Substitutions in a minibinder against a Rhodobium HotDog domain

A tyrosine on an accessible β-strand is the landmark of this site on the acyl-CoA thioesterase-like N-terminal HotDog domain-containing protein from Rhodobium. The binder has 80 residues. All structures and binding effects described here, however plausible, are computed and have not been measured.

Target sequence: MTVCLPELERANDLLAASPFAHWLRTEAVEAHGRIAVRMHVDEHHIGNPFLRAVQGGIVASLMDYAASLTLSLYLGRAELLRPLSVNVSYLRSVRDRDCLADAQIVRLGRRVATLTTRAWQDDAEKPCAVSQYTFVLS

Starting binder: MRIVKAEMNYGLRIFKFTFEDGSYVIVTVLSKDTFLVEQYDKDGKKLKSRKVKMKDGYVELEYGAKKKTERWPFHYIFEN

Predicted structure:
Amino acid sequence: MTVCLPELERANDLLAASPFAHWLRTEAVEAHGRIAVRMHVDEHHIGNPFLRAVQGGIVASLMDYAASLTLSLYLGRAELLRPLSVNVSYLRSVRDRDCLADAQIVRLGRRVATLTTRAWQDDAEKPCAVSQYTFVLS
Amino acid sequence: MRIVKAEMNYGLRIFKFTFEDGSYVIVTVLSKDTFLVEQYDKDGKKLKSRKVKMKDGYVELEYGAKKKTERWPFHYIFEN
Repeated sequence: MTVCLPELERANDLLAASPFAHWLRTEAVEAHGRIAVRMHVDEHHIGNPFLRAVQGGIVASLMDYAASLTLSLYLGRAELLRPLSVNVSYLRSVRDRDCLADAQIVRLGRRVATLTTRAWQDDAEKPCAVSQYTFVLS
Repeated sequence: MRIVKAEMNYGLRIFKFTFEDGSYVIVTVLSKDTFLVEQYDKDGKKLKSRKVKMKDGYVELEYGAKKKTERWPFHYIFEN
């Protein structure tokens, strides 16, 4: 079953509690049957003025929210969990337009969760970046 | 895209950024606004070490031969 309106509202409530998520211009949306985070790219996201490419740390930050949101919703947490570590691979430039990210839980143990995340613009099967997250659960 | 890989350990506050030419930098958090940036070539030879202050939420990362820079938004690690 696809994402329902109350789940989407809760996702956006979690994002709204983060001033940095607001600065990034993010919102939770439904994409491919699950919650994704959409970033509305503006001038302050641009890192390479010649290529008009979004700065890599901004792309990583978008993926942070996708992973944290996915895990926090799954676990029913009142606020976004913070990752312990992440490895990001940048595959292609993020152009000066909206970017989306989603995540999947790969392993959920008692003390540790791992997720994979992708960021894309045109085709989720051709991501601009992919990442692996590790969270410590308390 | 000049960074091809980012390996970030938020618990230890140590970050490694690998660039397209195989060179990399290691960033260590020294304080709220000051970072140690150590530059290495593709073979792991240390080229340069400097202390950098965060400016407007970003830390400048110099890499490669010269005048190649990237920046990374570190201000979020100090959000409560």

The binder's first strand pairs with the target strand running from L84 to the landmark Y90. Binder residues 71 to 79 lie against a neighbouring, largely helical surface that includes target F20, G56 and G57. Each trial is compared with the reference, the best design so far, and substitutions are carried forward only where stated.

Trial 1. The substitution is Y to E at position 10, where the loop tyrosine hydrogen-bonds to target D64, packs against P83, L84 and V86, and pairs with the L84 backbone. Predicted affinity is far lower. No reliable pose emerges, plausibly because the ring is lost and a negative charge is brought near target D64.

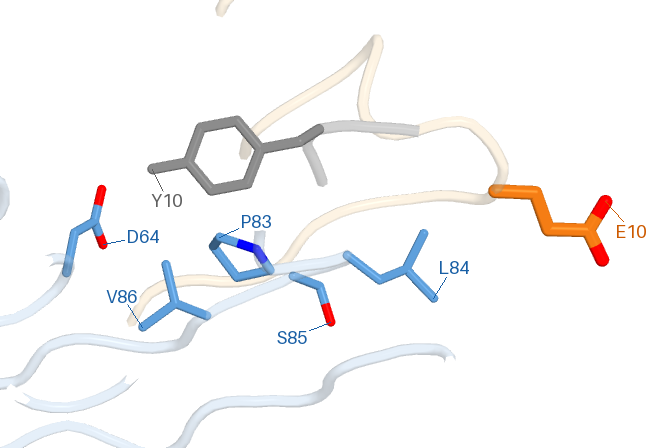
Y to E at binder position 10, overlaid on the earlier pose near target D64 and P83 to V86, with the old side chain gray, the new one orange and target residues blue. These views use one predicted model apiece and draw its polar contacts as dashes; the text follows the consensus of the predictions, so the two can differ.

Trial 2. Y to R at position 10 is combined with P to Y at position 73, where proline rests on target G57. The prediction is essentially unchanged. Binder R10 keeps the backbone pairing and bonds to the target P83 backbone, but sits near the like-charged target R82. Binder Y73 reaches target F20, W23 and I58, so gains there may offset losses at position 10.

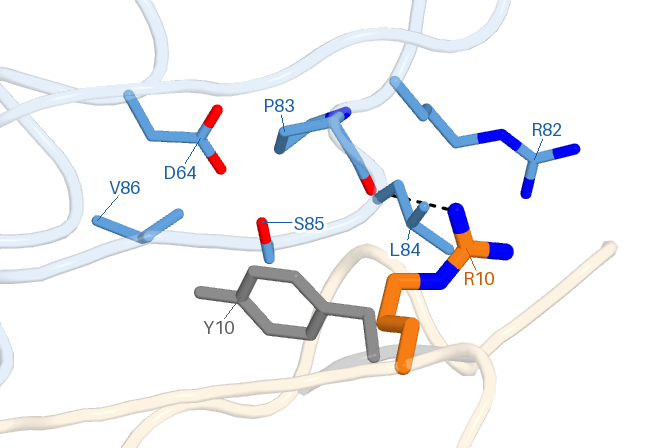
Y to R at position 10, with target D64 and R82 to V86.

Trial 3. K to Q at position 5 replaces a strand lysine that only grazes target V88 and Y90. The modelled interaction gets stronger. Glutamine hydrogen-bonds to target N87 and S89, and its neutral amide, both donor and acceptor, probably suits these polar neighbours. This design becomes the reference.

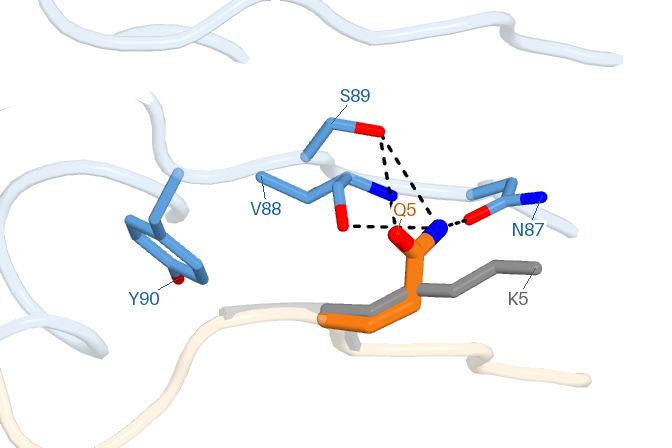
K to Q at position 5, with target N87 to Y90.

Trial 4. The substitution is E to Y at position 79. This helical glutamate packs on target F20 and forms hydrogen bonds with S18, the F20 backbone and, through its own backbone, R82. The change is predicted to be harmless, though no help. Tyrosine makes no persistent contact, suggesting that the glutamate's bonds contribute little overall.

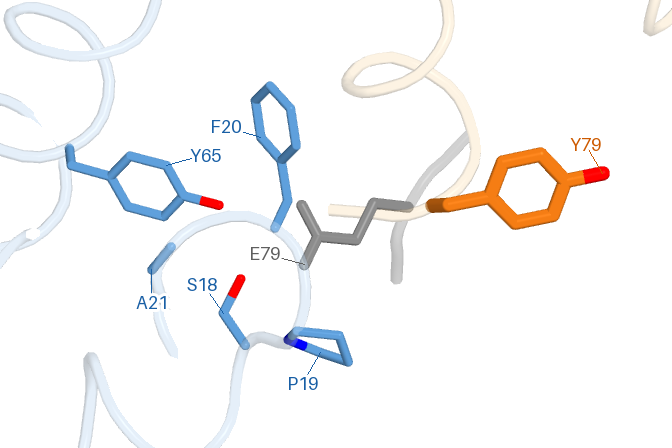
E to Y at position 79, with target S18 to A21 and Y65.

Trial 5. E to R at position 79 accompanies G to L at position 11, where glycine forms a backbone bond with target L84. Predicted affinity stays about level. Binder L11 packs on target L84, R79 finds no lasting partner, and Y10 loses its bond to target D64. Position 79 again appears tolerant.

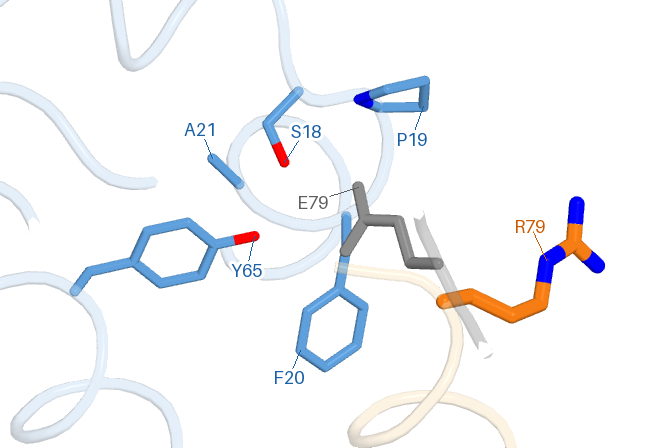
E to R at position 79, with target S18 to A21 and Y65.

Trial 6. Y to L at position 76 replaces a helical tyrosine that packs on target F20. The variant comes out ahead in the prediction. Leucine touches target G57 and I58 as well as F20, and binder P73 gains target Q55, although W72 loses target A60. The smaller, nonpolar side chain probably settles more closely into this hydrophobic patch. This design becomes the reference.

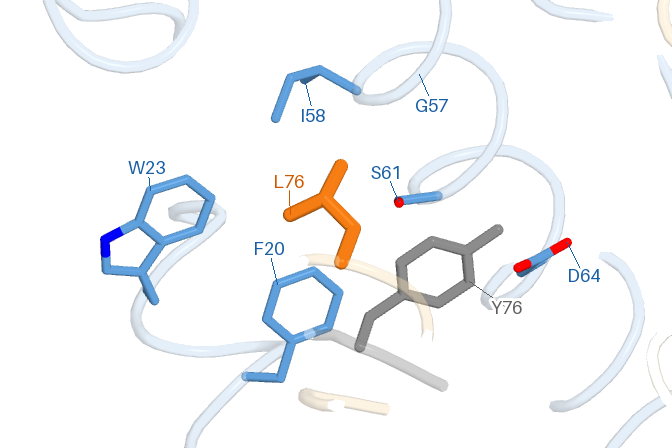
Y to L at position 76, with target F20, W23, G57, I58, S61 and D64.

Trial 7. The substitution is M to A at position 8, where methionine both pairs with and packs against target V86. It is expected to reduce affinity. The backbone bond survives but the packing does not, and binder L76 loses target G57. Alanine is probably too short to cover the valine, despite some contacts gained elsewhere.

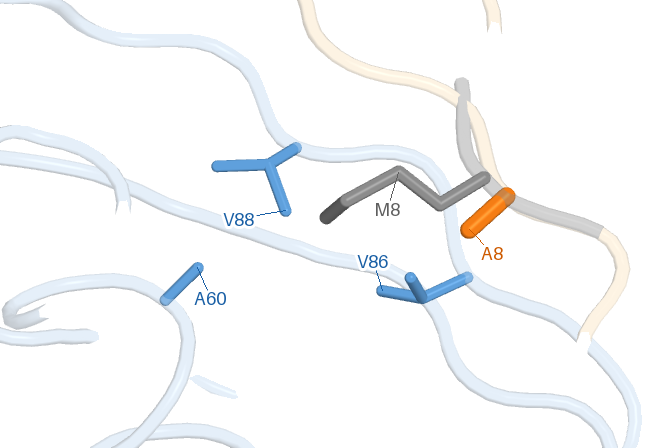
M to A at position 8, with target A60, V86 and V88.

Trial 8. A to G at position 6 is combined with E to L at position 7. The alanine pairs with the target V88 backbone, and the glutamate lies against target N87. The modelled interaction gets much weaker. Both local contacts persist, but the pose shifts and binder P73, L76 and E79 each lose a contact. Glycine may loosen the strand, although the two effects cannot be separated.

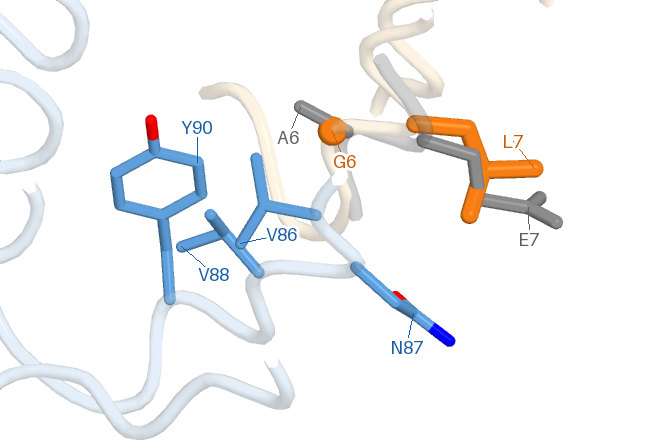
A to G at position 6 and E to L at position 7, with target V86, N87, V88 and Y90.

Trial 9. V to L at position 4 alters a residue whose backbone pairs with target Y90. Predicted affinity is lower. The pairing remains, while binder L76 loses target G57. The contacts offer no clear explanation, though β-branched valine generally favors strands more than leucine does.

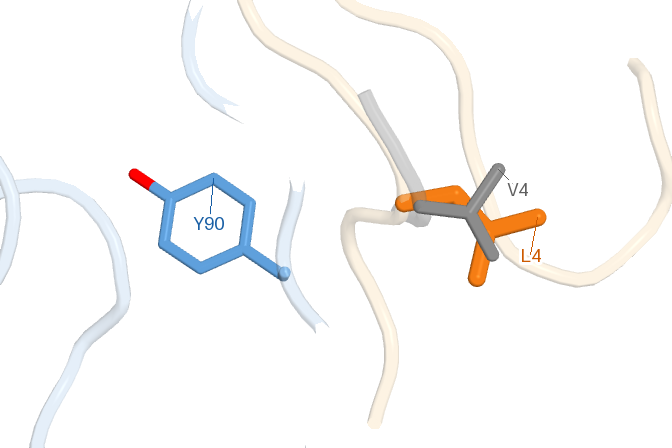
V to L at position 4, with target Y90.

Trial 10. The substitution is A to D at position 6, the backbone partner of target V88. The variant falls far behind in the prediction. Aspartate keeps the pairing, packs on target V88 and Y90 and hydrogen-bonds to Y90, but binder W72 loses its contact with that ring. Crowding and the burial of a charge probably outweigh the added contacts.

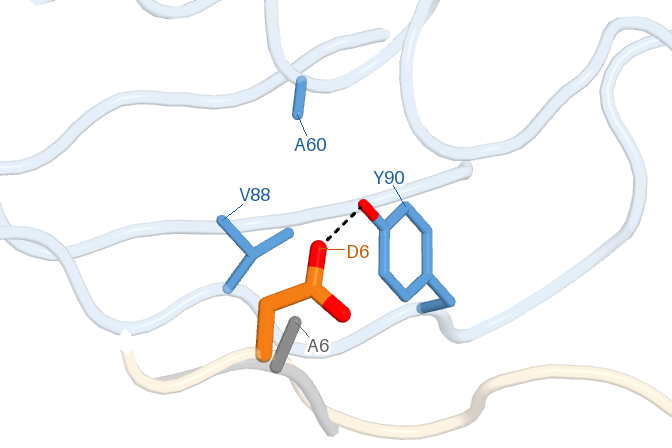
A to D at position 6, with target A60, V88 and Y90.

Trial 11. E to P at position 7 replaces the glutamate lying against target N87. This is predicted to be very harmful. The binder adopts a different pose in which proline has no stable contact. Lacking an amide hydrogen and constrained by its ring, proline probably distorts the pairing strand.

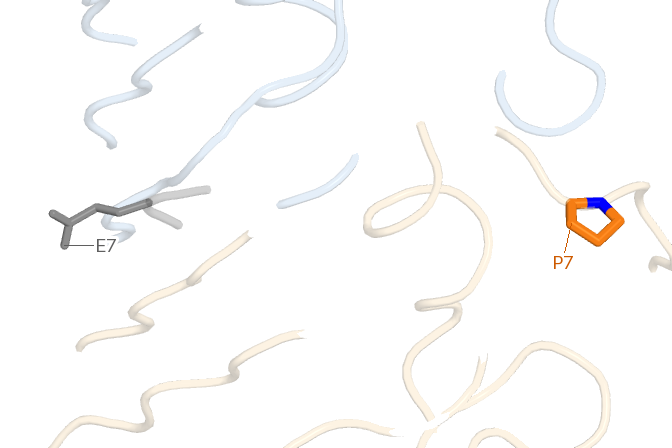
E to P at position 7, with the earlier binder overlaid on the variant's pose and no target residue near enough to draw.

Trial 12. Y to M at position 10 accompanies R to Y at position 71. The tyrosine covers target P83, L84 and V86, and the arginine's backbone bonds to target Q55. Together they are expected to reduce affinity sharply. Backbone bonds persist at both positions, but methionine packs only on target L84, and binder P73 and L76 lose target Q55 and G57, respectively. Reduced packing may be responsible, though neither substitution is tested alone.

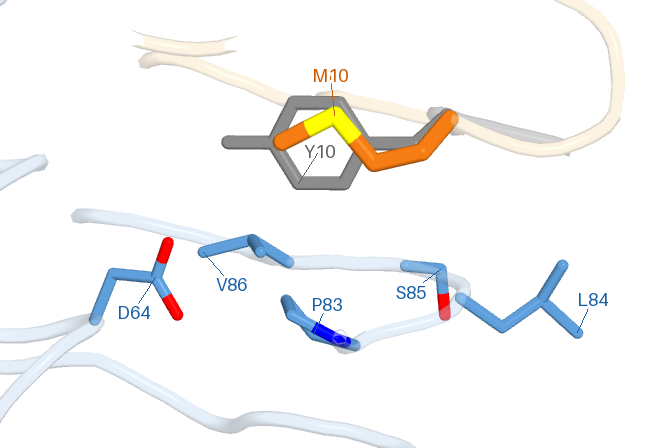
Y to M at position 10, with target D64 and P83 to V86.

Trial 13. Y to F at position 58 removes the hydroxyl from a loop residue resting on target Q55. The modelled interaction gets weaker. The ring now lies against target W23, and binder P73 and L76 lose target Q55 and G57 while other contacts form. The hydroxyl may help hold the ring by the polar glutamine.

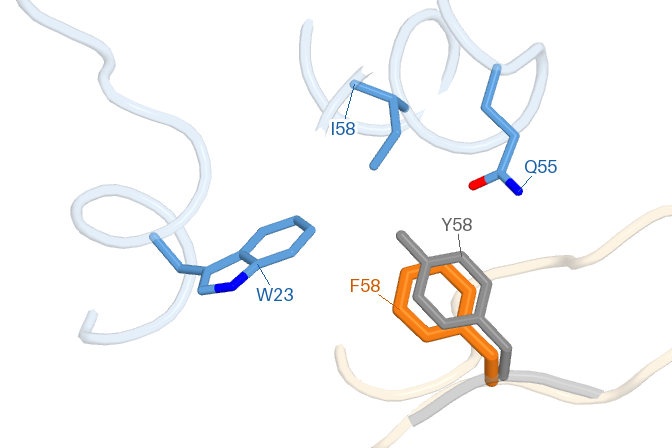
Y to F at position 58, with the earlier binder overlaid on the variant's pose near target W23, Q55 and I58.

Trial 14. E to D at position 7 is combined with G to R at position 11. The glutamate lies against target N87, and the glycine makes only marginal contact with target L84. Predicted affinity is higher. Aspartate hydrogen-bonds to target N87, which binder Q5 gives up, and arginine packs on target L84. A better-placed carboxylate, added cover for the leucine, or both could account for the gain. This design becomes the reference.

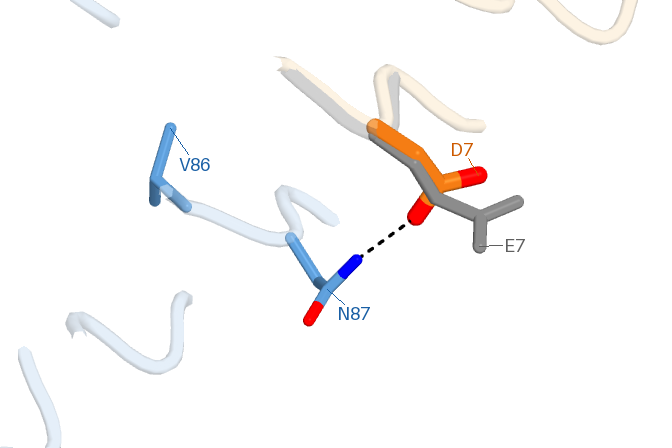
E to D at position 7, with target V86 and N87.

Trial 15. M to L at position 8 accompanies N to T at position 80. The methionine pairs with and packs on target V86, while the asparagine bonds to target D64 and, through its backbone, R82. The variant comes out far behind in the prediction. Leucine keeps both V86 contacts, but threonine trades the hydrogen bonds for packing on target F20, and binder W72 loses target Y90. The lost bonds are a plausible cause, though leucine's branching may also matter.

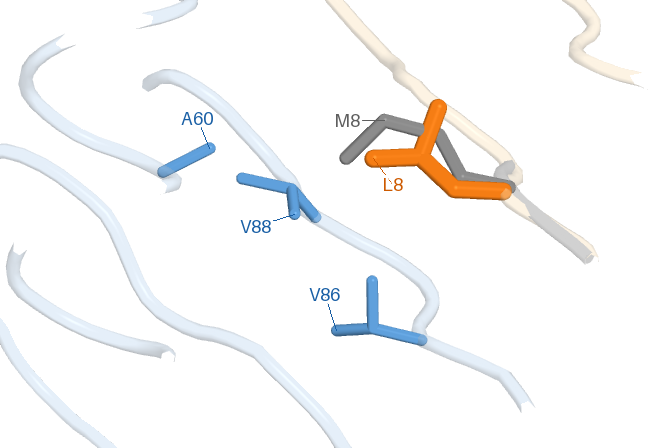
M to L at position 8, with target A60, V86 and V88.

Trial 16. I to V at position 3 shortens a side chain that packs on target Y90. The change is predicted to be harmful. Valine still touches the ring, so the contacts do not explain the loss, although it may cover less surface.

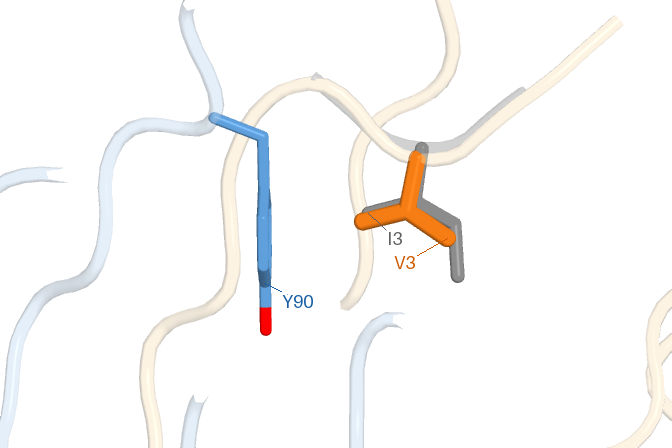
I to V at position 3, with target Y90.

Trial 17. R to V at position 2 is combined with A to L at position 6. The arginine hydrogen-bonds to target S93, and the alanine pairs with target V88. Predicted affinity is much lower. The pose changes, and neither new residue holds a contact. Leucine may be too bulky for position 6, but the lost serine bond could contribute.

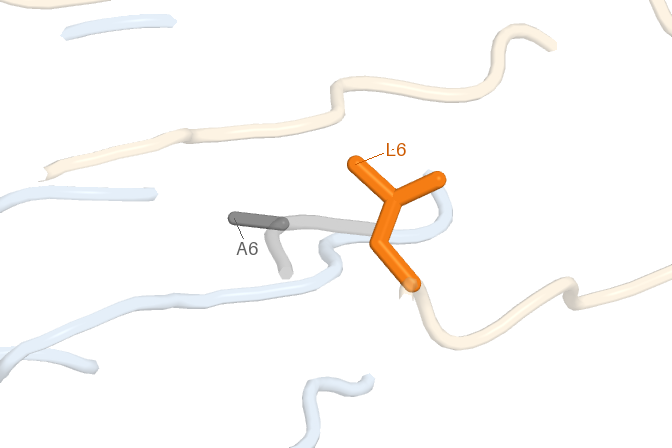
A to L at position 6, with the earlier binder overlaid on the variant's pose and no target residue near enough to draw.

The best design is that of trial 14, carrying Q5, D7, R11 and L76. Its interface is confidently modelled, and its predicted affinity is far higher than that of the starting binder.

Final binder: MRIVQADMNYRLRIFKFTFEDGSYVIVTVLSKDTFLVEQYDKDGKKLKSRKVKMKDGYVELEYGAKKKTERWPFHLIFEN

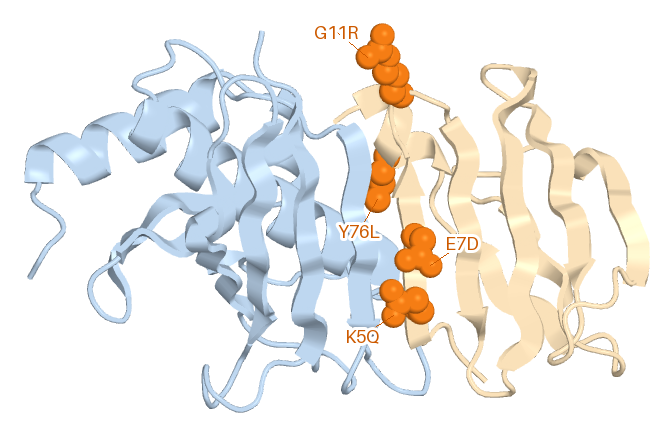
The final complex, with the target pale blue, the binder pale orange and side chains that differ from the start as orange spheres.

The predictions favor a binder that pairs its backbone with target Y90, V88, V86 and L84 through positions 4, 6, 8 and 10. The preferred side chains there are valine, a small alanine, a long methionine and a tyrosine reaching target D64. Isoleucine at position 3 covers target Y90, and arginine at position 11 lies over L84. Between the nonpolar contacts, hydrogen-bonding Q5 and D7 suit target S89 and N87.

On the helical surface, the predictions favor a compact hydrophobic L76 against target F20, W23, G57 and I58. It is supported by W72 on target G56, G57 and Y90, Y58 on target Q55, and N80 bonded to target D64, whereas position 79 is permissive. The changes to avoid are proline in the pairing strand, an acid at position 6 or 10, shortening at position 3 or 8 and, less certainly, glycine or bulk at position 6.